Biochemist: The starting design is a 93-residue minibinder against a DUF4871 domain-containing protein from Bacillaceae.

Target: MKRWLAFLPVLLILLTSCNGDGQAVTKQVVQKENQAEVSNTFTSGSYKMIGEEERIGFIYSDASAFKVGEPNKYMWHLWGDEDELDGSLKVIGTHQETNEEIVVFESDELAGPHNGADAHIPSTMQLPSIGIWELDAYVGEEFFGTVVVEVM

Starting binder: MTIKEQIEKELEKLYKLLDKGQKSEKKGKIPTQEEMKKIMKPLKKIEKLLKKLGKSEEDVQAFRDLVYAFVMQPENYPDGIEPLKEKLLAVVN

This is the structural model for those sequences.
């Protein structure tokens, strides 16, 4: 686990302060968990990608948007030093609400430069349920970056 | 076997896989992850052999880009892999 965890409940429950004219005690939802927001889009080469500009992403459009159980082809692009990019790409997906974890994609050795990126590789990926998924990418078993997508 | 002959042998493997993949996609089935790995294997071997042949990184990237264009959007190749073969051999020669 790379992040510290503040041990706060998943949900702050607010008991509304007011019934019958007095201020009642509000029982708050104690915290929001770290919830991934869908990654931004950016342009590299002449292609629109989803991910983290200058780090990791894949070509993404309405035509390739994730739909439950529908596989599609996605070209991953990575930016980094030769040491970081030496290895296979493994992508582990985690569903934000259910914490379901799957191996989404596992490749052979990354290919070289493409579309302005330092490394790339084509993939076939699908996600099994609706919602927000964190796609954690590992190169040579070392964490490289995260792309967050929404599955419809 | 010469380097060019080794490349031609791997090209025949690659052509069969690309042709099969395109025909499968016309039937609504995109390549599985395992099928994608099978395509990438001869491609990586060819890239190494092109480097041994003295091709620049730019040439190796051009070869790879041609293969990827077919793999990612085979619908852009209504005549199948035959036009691709000529372009790939031009990089080799």
């Amino acid at each position: 686990m790379k992040r510290w965890l503040a041990f706060l409940p998943v949900l702050l429950i607010l008991l509304t302060s007011c019934n019958g004219d007095g201020q009642a005690v509000t029982k708050q939802v104690v915290q929001k968990e770290n919830q991934a927001e869908v990654s931004n889009t950016f342009t590299s080469g002449s292609y629109k990608m989803i991910g983290e500009e200058e780090r990791i992403g894949f070509i993404y459009s309405d035509a390739s948007a994730f739909k439950v159980g529908e596989p599609n082809k996605y070209m991953w692009h990575l930016w980094g030093d030769e040491d970081e990019l030496d290895g296979s790409l493994k992508v582990i997906g985690t569903h934000q609400e259910t914490n379901e974890e799957i191996v989404v994609f596992e490749s052979d050795e990354l290919a070289g430069p493409h579309n302005g990126a330092d490394a790339h590789i084509p993939s076939t990926m699908q996600l099994p349920s609706i919602g927000i998924w964190e796609l954690d990418a590992y190169v040579g078993e070392e964490f490289f970056g995260t792309v967050v997508v929404e599955v419809m | 076997m010469t380097i060019k002959e080794q490349i031609e042998k791997e090209l025949e493997k690659l052509y069969k896989l690309l042709d099969k993949g395109q025909k499968s996609e016309k039937k609504g089935k995109i390549p599985t992850q395992e099928e994608m790995k099978k395509i990438m294997k001869p491609l990586k071997k060819i890239e190494k052999l092109l480097k041994k042949l003295g091709k620049s990184e730019e040439d190796v990237q051009a070869f790879r880009d041609l293969v990827y264009a077919f793999v990612m959007q085979p619908e852009n190749y209504p005549d199948g892999i035959e036009p691709l073969k000529e372009k790939l051999l031009a990089v080799v020669n």

How does it sit?

Structural biologist: The structures and binding effects are all computed, not measured, and may be mistaken. Binder helix 2 lays Q33, M36 and M40 against the target's strands around F105 and P122. Helix 3 sets Y68 and M72 against target M75, while its R64 and D65 meet the loop around target H114. Binder E25, on helix 1, pairs with target K73.

Biochemist: Binder M72 rests against target K73, Y74 and M75. Does M72N improve or worsen binding?

Structural biologist: It worsens predicted binding. Asparagine keeps the backbone hydrogen bond to target K73 but loses the packing, probably because it is too short and polar to cover that patch.

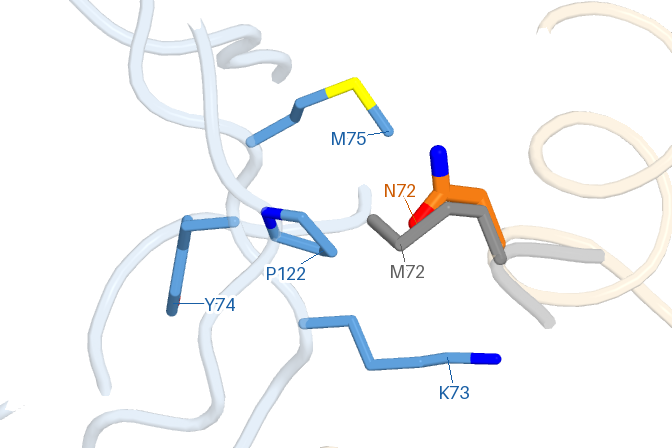
M72N beside target K73, Y74 and M75, with the old side chain gray, the new one orange and target residues blue. In every panel, a dashed line is a polar contact in that particular model; the text goes by what most predictions agree on, which may be fewer bonds.

Biochemist: Binder Q33 hydrogen-bonds to the backbone of target V104 and T124 and leans on F105. Is Q33H neutral?

Structural biologist: No, it's predicted to be detrimental. Histidine still meets target F105, but the hydrogen bonds disappear. Its ring may not reach the backbone as the flexible amide does.

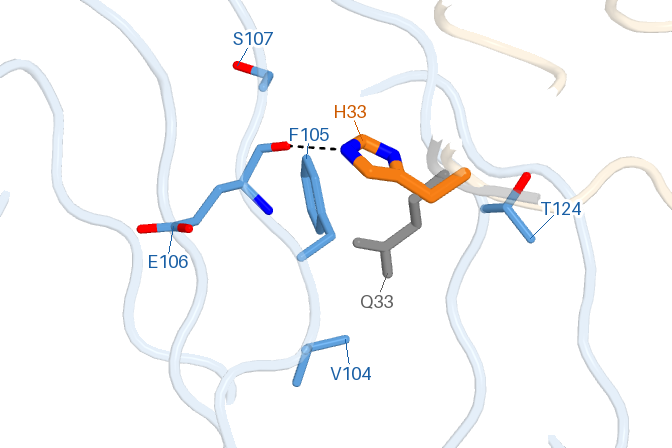
Q33H with target V104, F105 and T124.

Biochemist: The next candidate replaces that glutamine along with K44 on helix 2, which bonds to target E109's backbone. True or false: Q33L/K44R would cost some binding.

Structural biologist: False; modelled binding is retained. Leucine keeps only target F105, while arginine preserves the E109 bond and adds contact with A111. A gain might offset a loss, but neither replacement is isolated. The starting design remains the running best.

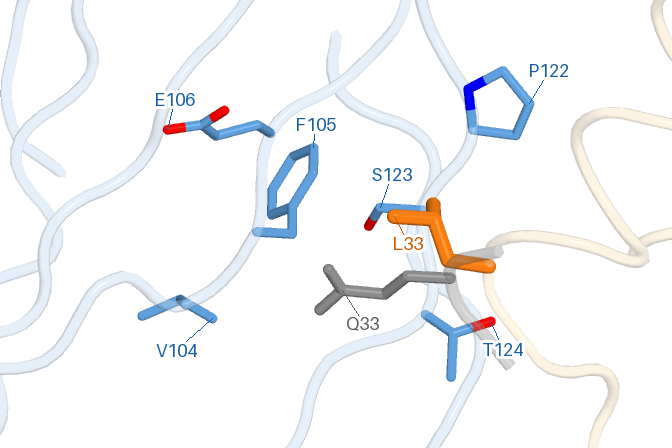
Q33L with target F105, P122 and T124.

Biochemist: Binder M40 sits against target P122. Is M40I likely to reinforce the interaction?

Structural biologist: No, it's expected to stay as is. Isoleucine meets the same proline, suggesting that either hydrophobic shape serves.

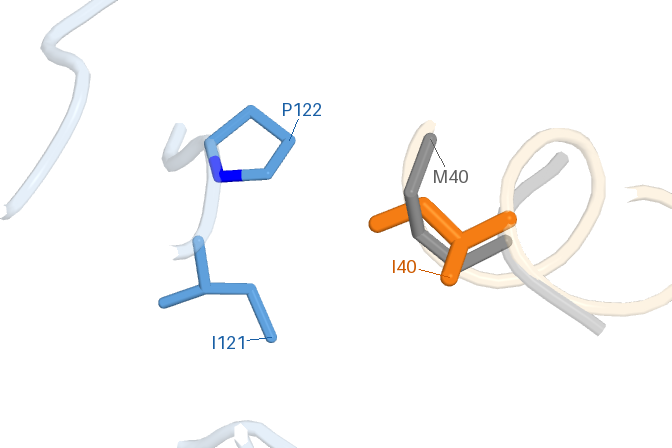
M40I beside target I121 and P122.

Biochemist: On helix 2, K38 has no lasting target contact; on helix 3, V71 bonds through its backbone to target K73. How does K38E/V71Y change binding?

Structural biologist: It boosts predicted binding, and both replacements enter the running best. Y71 keeps the bond and adds packing against target K73, while binder E38 stays uninvolved and Q33 and M36 shed some contacts. An aromatic ring along lysine's hydrocarbon stem is a plausible gain, though the charge reversal could also contribute.

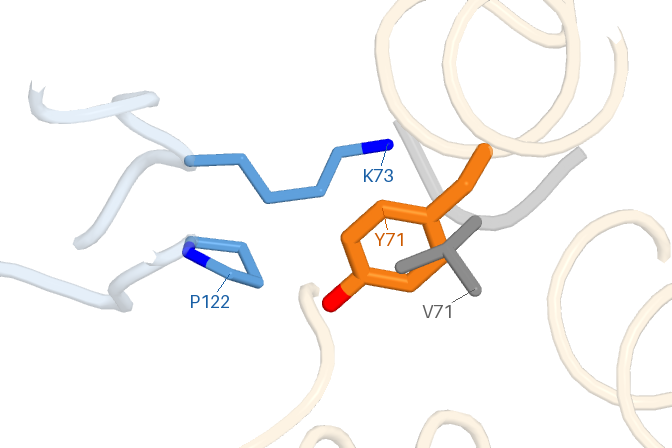
V71Y with target K73 and P122.

Biochemist: L66, on helix 3, doesn't consistently touch the target. Does L66M help or hurt binding?

Structural biologist: Neither; the prediction looks neutral. Methionine doesn't engage the target either, and presumably fills the same hydrophobic role within the binder.

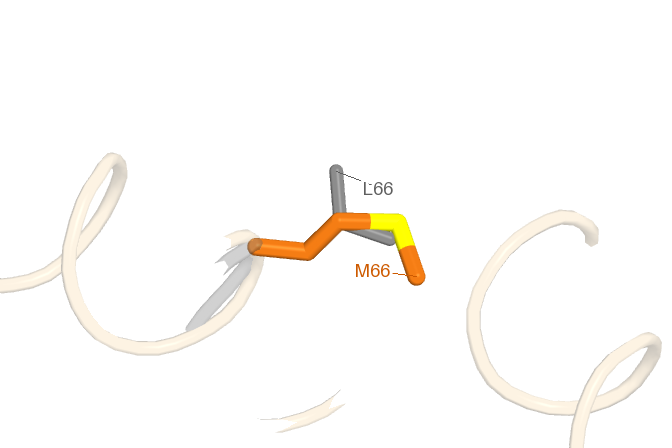
L66M, with no target residue near enough to draw.

Biochemist: Binder D65 hydrogen-bonds to target H114. Is D65P neutral as far as binding goes?

Structural biologist: Yes, it's computed to be neutral. Proline rests against target H114 and H120, and neighbouring binder R64 rearranges its contacts. Proline often strains a helix, so the new packing may compensate for that and for the lost bond.

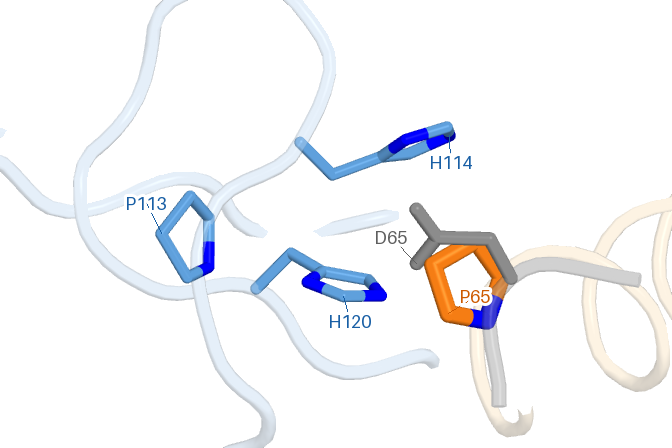
D65P near target P113, H114 and H120, with the old binder overlaid on the new pose.

Biochemist: Binder M72 still covers target K73, Y74 and M75. True or false: M72A would cost binding.

Structural biologist: True, and the predicted loss is large. Alanine only grazes target K73 and M75. Together with the asparagine result, that suggests this patch needs a long nonpolar side chain.

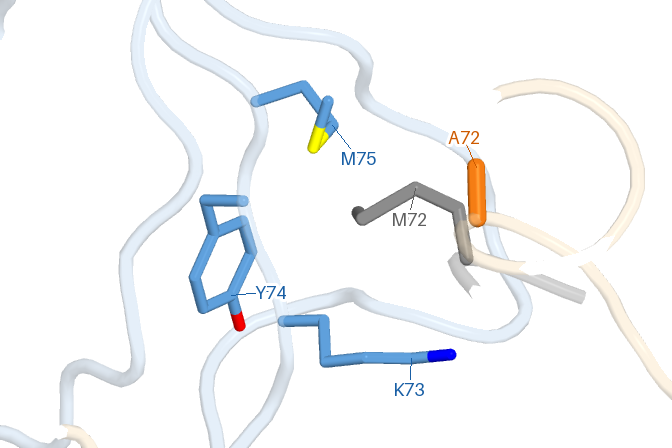
M72A beside target K73, Y74 and M75.

Biochemist: In the running best, K44 just brushes target D108 and E109. Is K44H likely to strengthen the interaction?

Structural biologist: No, the prediction is about the same. Histidine skims target A111 instead, so one marginal contact seems to replace another.

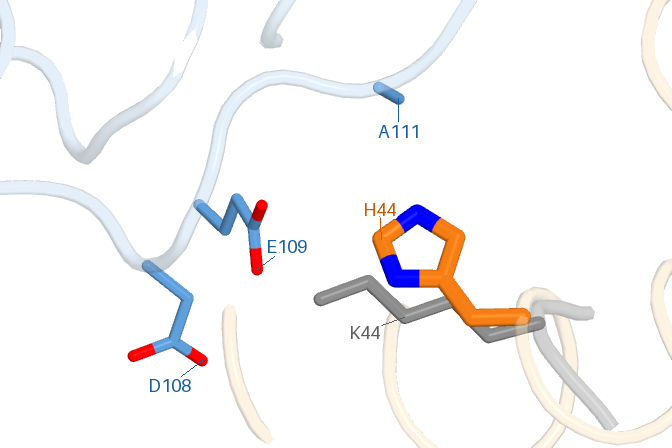
K44H with target D108, E109 and A111.

Biochemist: Binder E25 forms a salt bridge with target K73, and binder D65 bonds to target H114. Briefly, what does E25I/D65W do?

Structural biologist: It erodes modelled binding. Tryptophan packs against target Y47 and H114, but isoleucine loses the bridge, and binder Y71 also lets go of K73. Disruption around that lysine may be the cause, although the bulky tryptophan could share the blame.

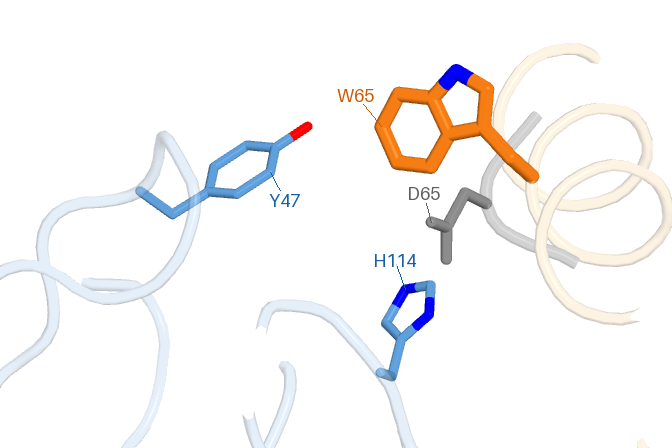
D65W beside target Y47 and H114.

Biochemist: Binder Y68 nestles against target M75, H114, H120 and P122, hydrogen-bonding to H120, while binder D65 has its H114 bond. Does D65E/Y68F improve or worsen binding?

Structural biologist: Neither, by the prediction. Glutamate keeps the bond to target H114 and packs there too. Phenylalanine retains most of the ring's contacts without the H120 bond. The hydroxyl seems dispensable, at least alongside binder E65.

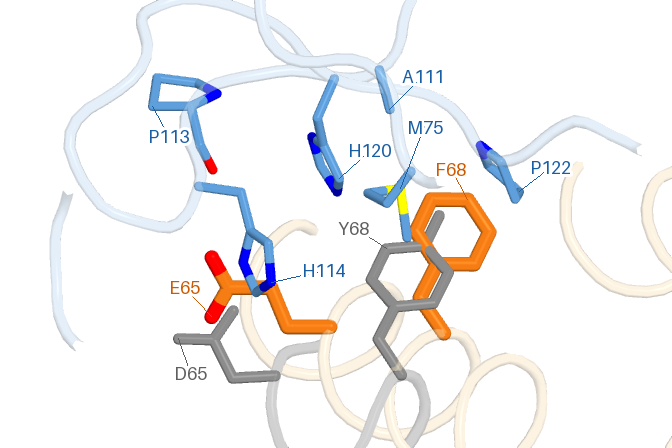
D65E/Y68F with target M75, H114, H120 and P122.

Biochemist: P42 lies within helix 2, without a stable target contact. Is P42T a neutral change?

Structural biologist: No, it's predicted to be beneficial, and it joins the running best. Threonine makes no stable contact either. Binder M36 gains target T124, while binder D65 loses its H114 bond. These contacts don't explain the gain; removing a proline may steady the helix.

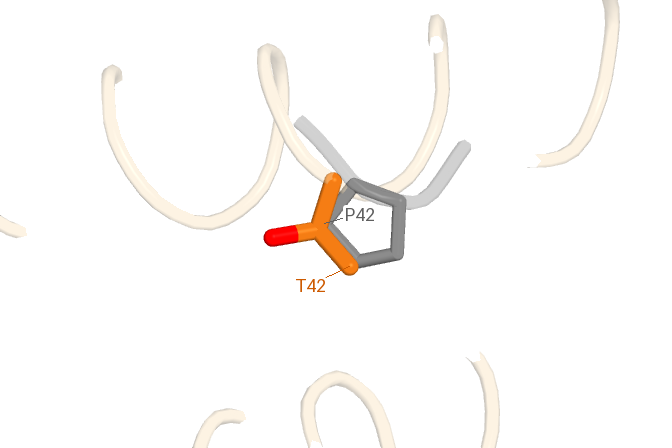
P42T, with no target residue close enough to show.

Biochemist: Binder Q33 now touches target F105 and bonds to T124's backbone, while Q73, in a binder loop, grazes target K73. True or false: Q33L/Q73N would cost binding.

Structural biologist: True, some predicted binding is lost. Leucine keeps target F105 but cannot supply the hydrogen bond, and asparagine still only grazes K73. The missing bond is the likelier cause. Q33L was tolerated alongside K44R, however, so context may matter, as may Q73N.

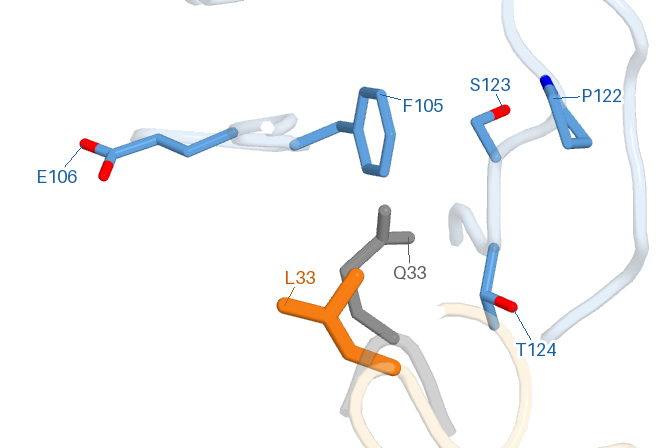
Q33L near target F105, S123 and T124.

Biochemist: With binder Q33 holding those same contacts, is Q33D likely to reinforce the interaction?

Structural biologist: No, it's expected to undermine it. Aspartate hardly reaches target F105 and T124. It is shorter and lacks the amide's hydrogen-bond donor, which probably makes it a poor partner for this stretch of backbone.

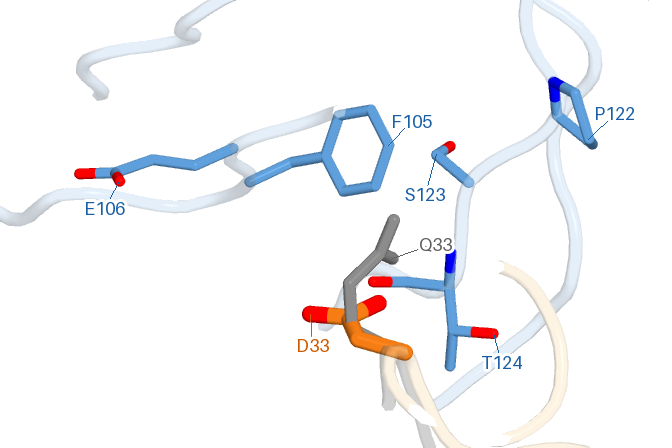
Q33D near target F105, E106 and T124.

Biochemist: Binder D65 now makes only glancing contact with target H114. How does D65Y change binding?

Structural biologist: It boosts computed binding and is carried into the running best. Tyrosine lies against target H114 and N115 and hydrogen-bonds to N115. Binder R64 also gains a bond to target H114, and binder Q33 one to target E106's backbone. A ring with a polar tip seems to suit this loop; proline, glutamate and tryptophan, in their different backgrounds, didn't engage N115.

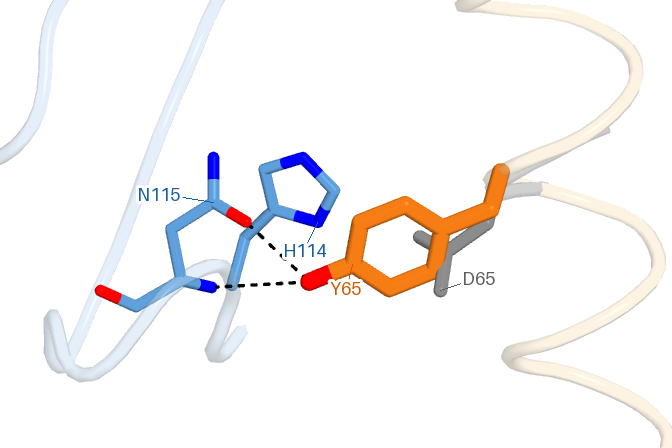
D65Y beside target H114 and N115.

Biochemist: I30, in the loop before helix 2, rests on target P71 and N72. Is I30T better or worse for binding?

Structural biologist: Neither; it's modelled as neutral. Threonine keeps those contacts and bonds to target P71's backbone, while binder M36 takes over packing against target K73 from binder Y71. The changes may simply balance.

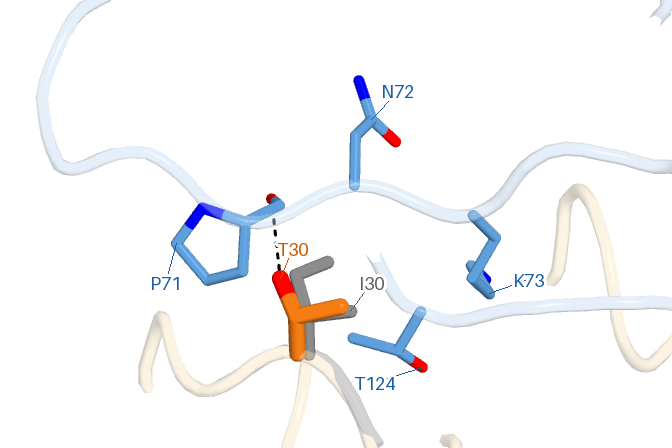
I30T with target P71, N72 and K73.

Biochemist: Binder E25 still pairs with target K73, and binder Y68 contacts target M75, H114 and H120, bonding to H120. Is E25I/Y68F neutral?

Structural biologist: No, it's predicted to be severely detrimental. No reliable bound arrangement emerges, so there are no new contacts to interpret. Both candidates containing E25I fare worse, whereas Y68F was tolerated with D65E. That points toward the lost salt bridge, though neither replacement appears alone.

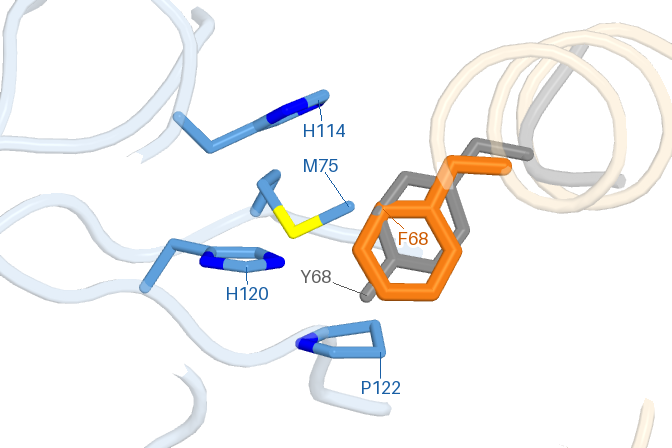
Y68F with target M75, H114, H120 and P122.

Biochemist: Which design comes out best overall?

Structural biologist: The one carrying K38E/P42T/D65Y/V71Y. Its predicted binding is far better than the starting design's, and its interface is modelled with confidence.

Final binder: MTIKEQIEKELEKLYKLLDKGQKSEKKGKIPTQEEMKEIMKTLKKIEKLLKKLGKSEEDVQAFRYLVYAFYMQPENYPDGIEPLKEKLLAVVN

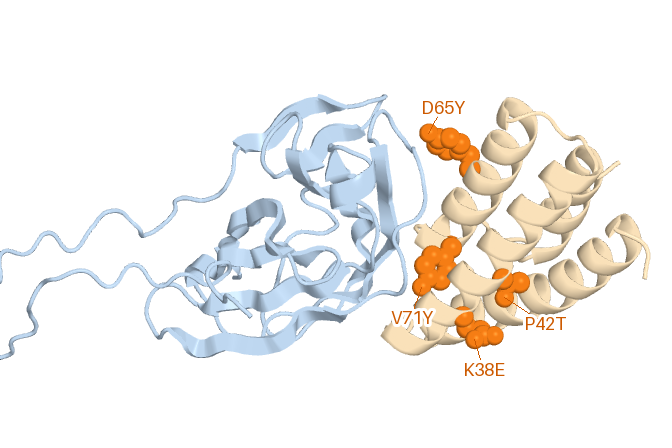
The whole final complex, with the target pale blue, the binder pale orange and the side chains changed by K38E/P42T/D65Y/V71Y as orange spheres.

Biochemist: So what does this target want from a binder?

Structural biologist: The predictions favor large side chains along helix 3: a long nonpolar one at 72 over target K73, Y74 and M75, an aromatic ring at 68 against target M75 and H120, and tyrosine at 65 for target H114 and N115. Target K73 appears best served by an acid at binder 25 and tyrosine at 71, though that evidence comes from paired replacements.

On helix 2, they favor glutamine at 33 to bond with the target's backbone, and threonine over proline at 42. Binder positions 30, 40, 44 and 66 tolerate the replacements tried. Avoid shortening M72 or giving up the Q33 amide, and be wary of removing the charge at E25.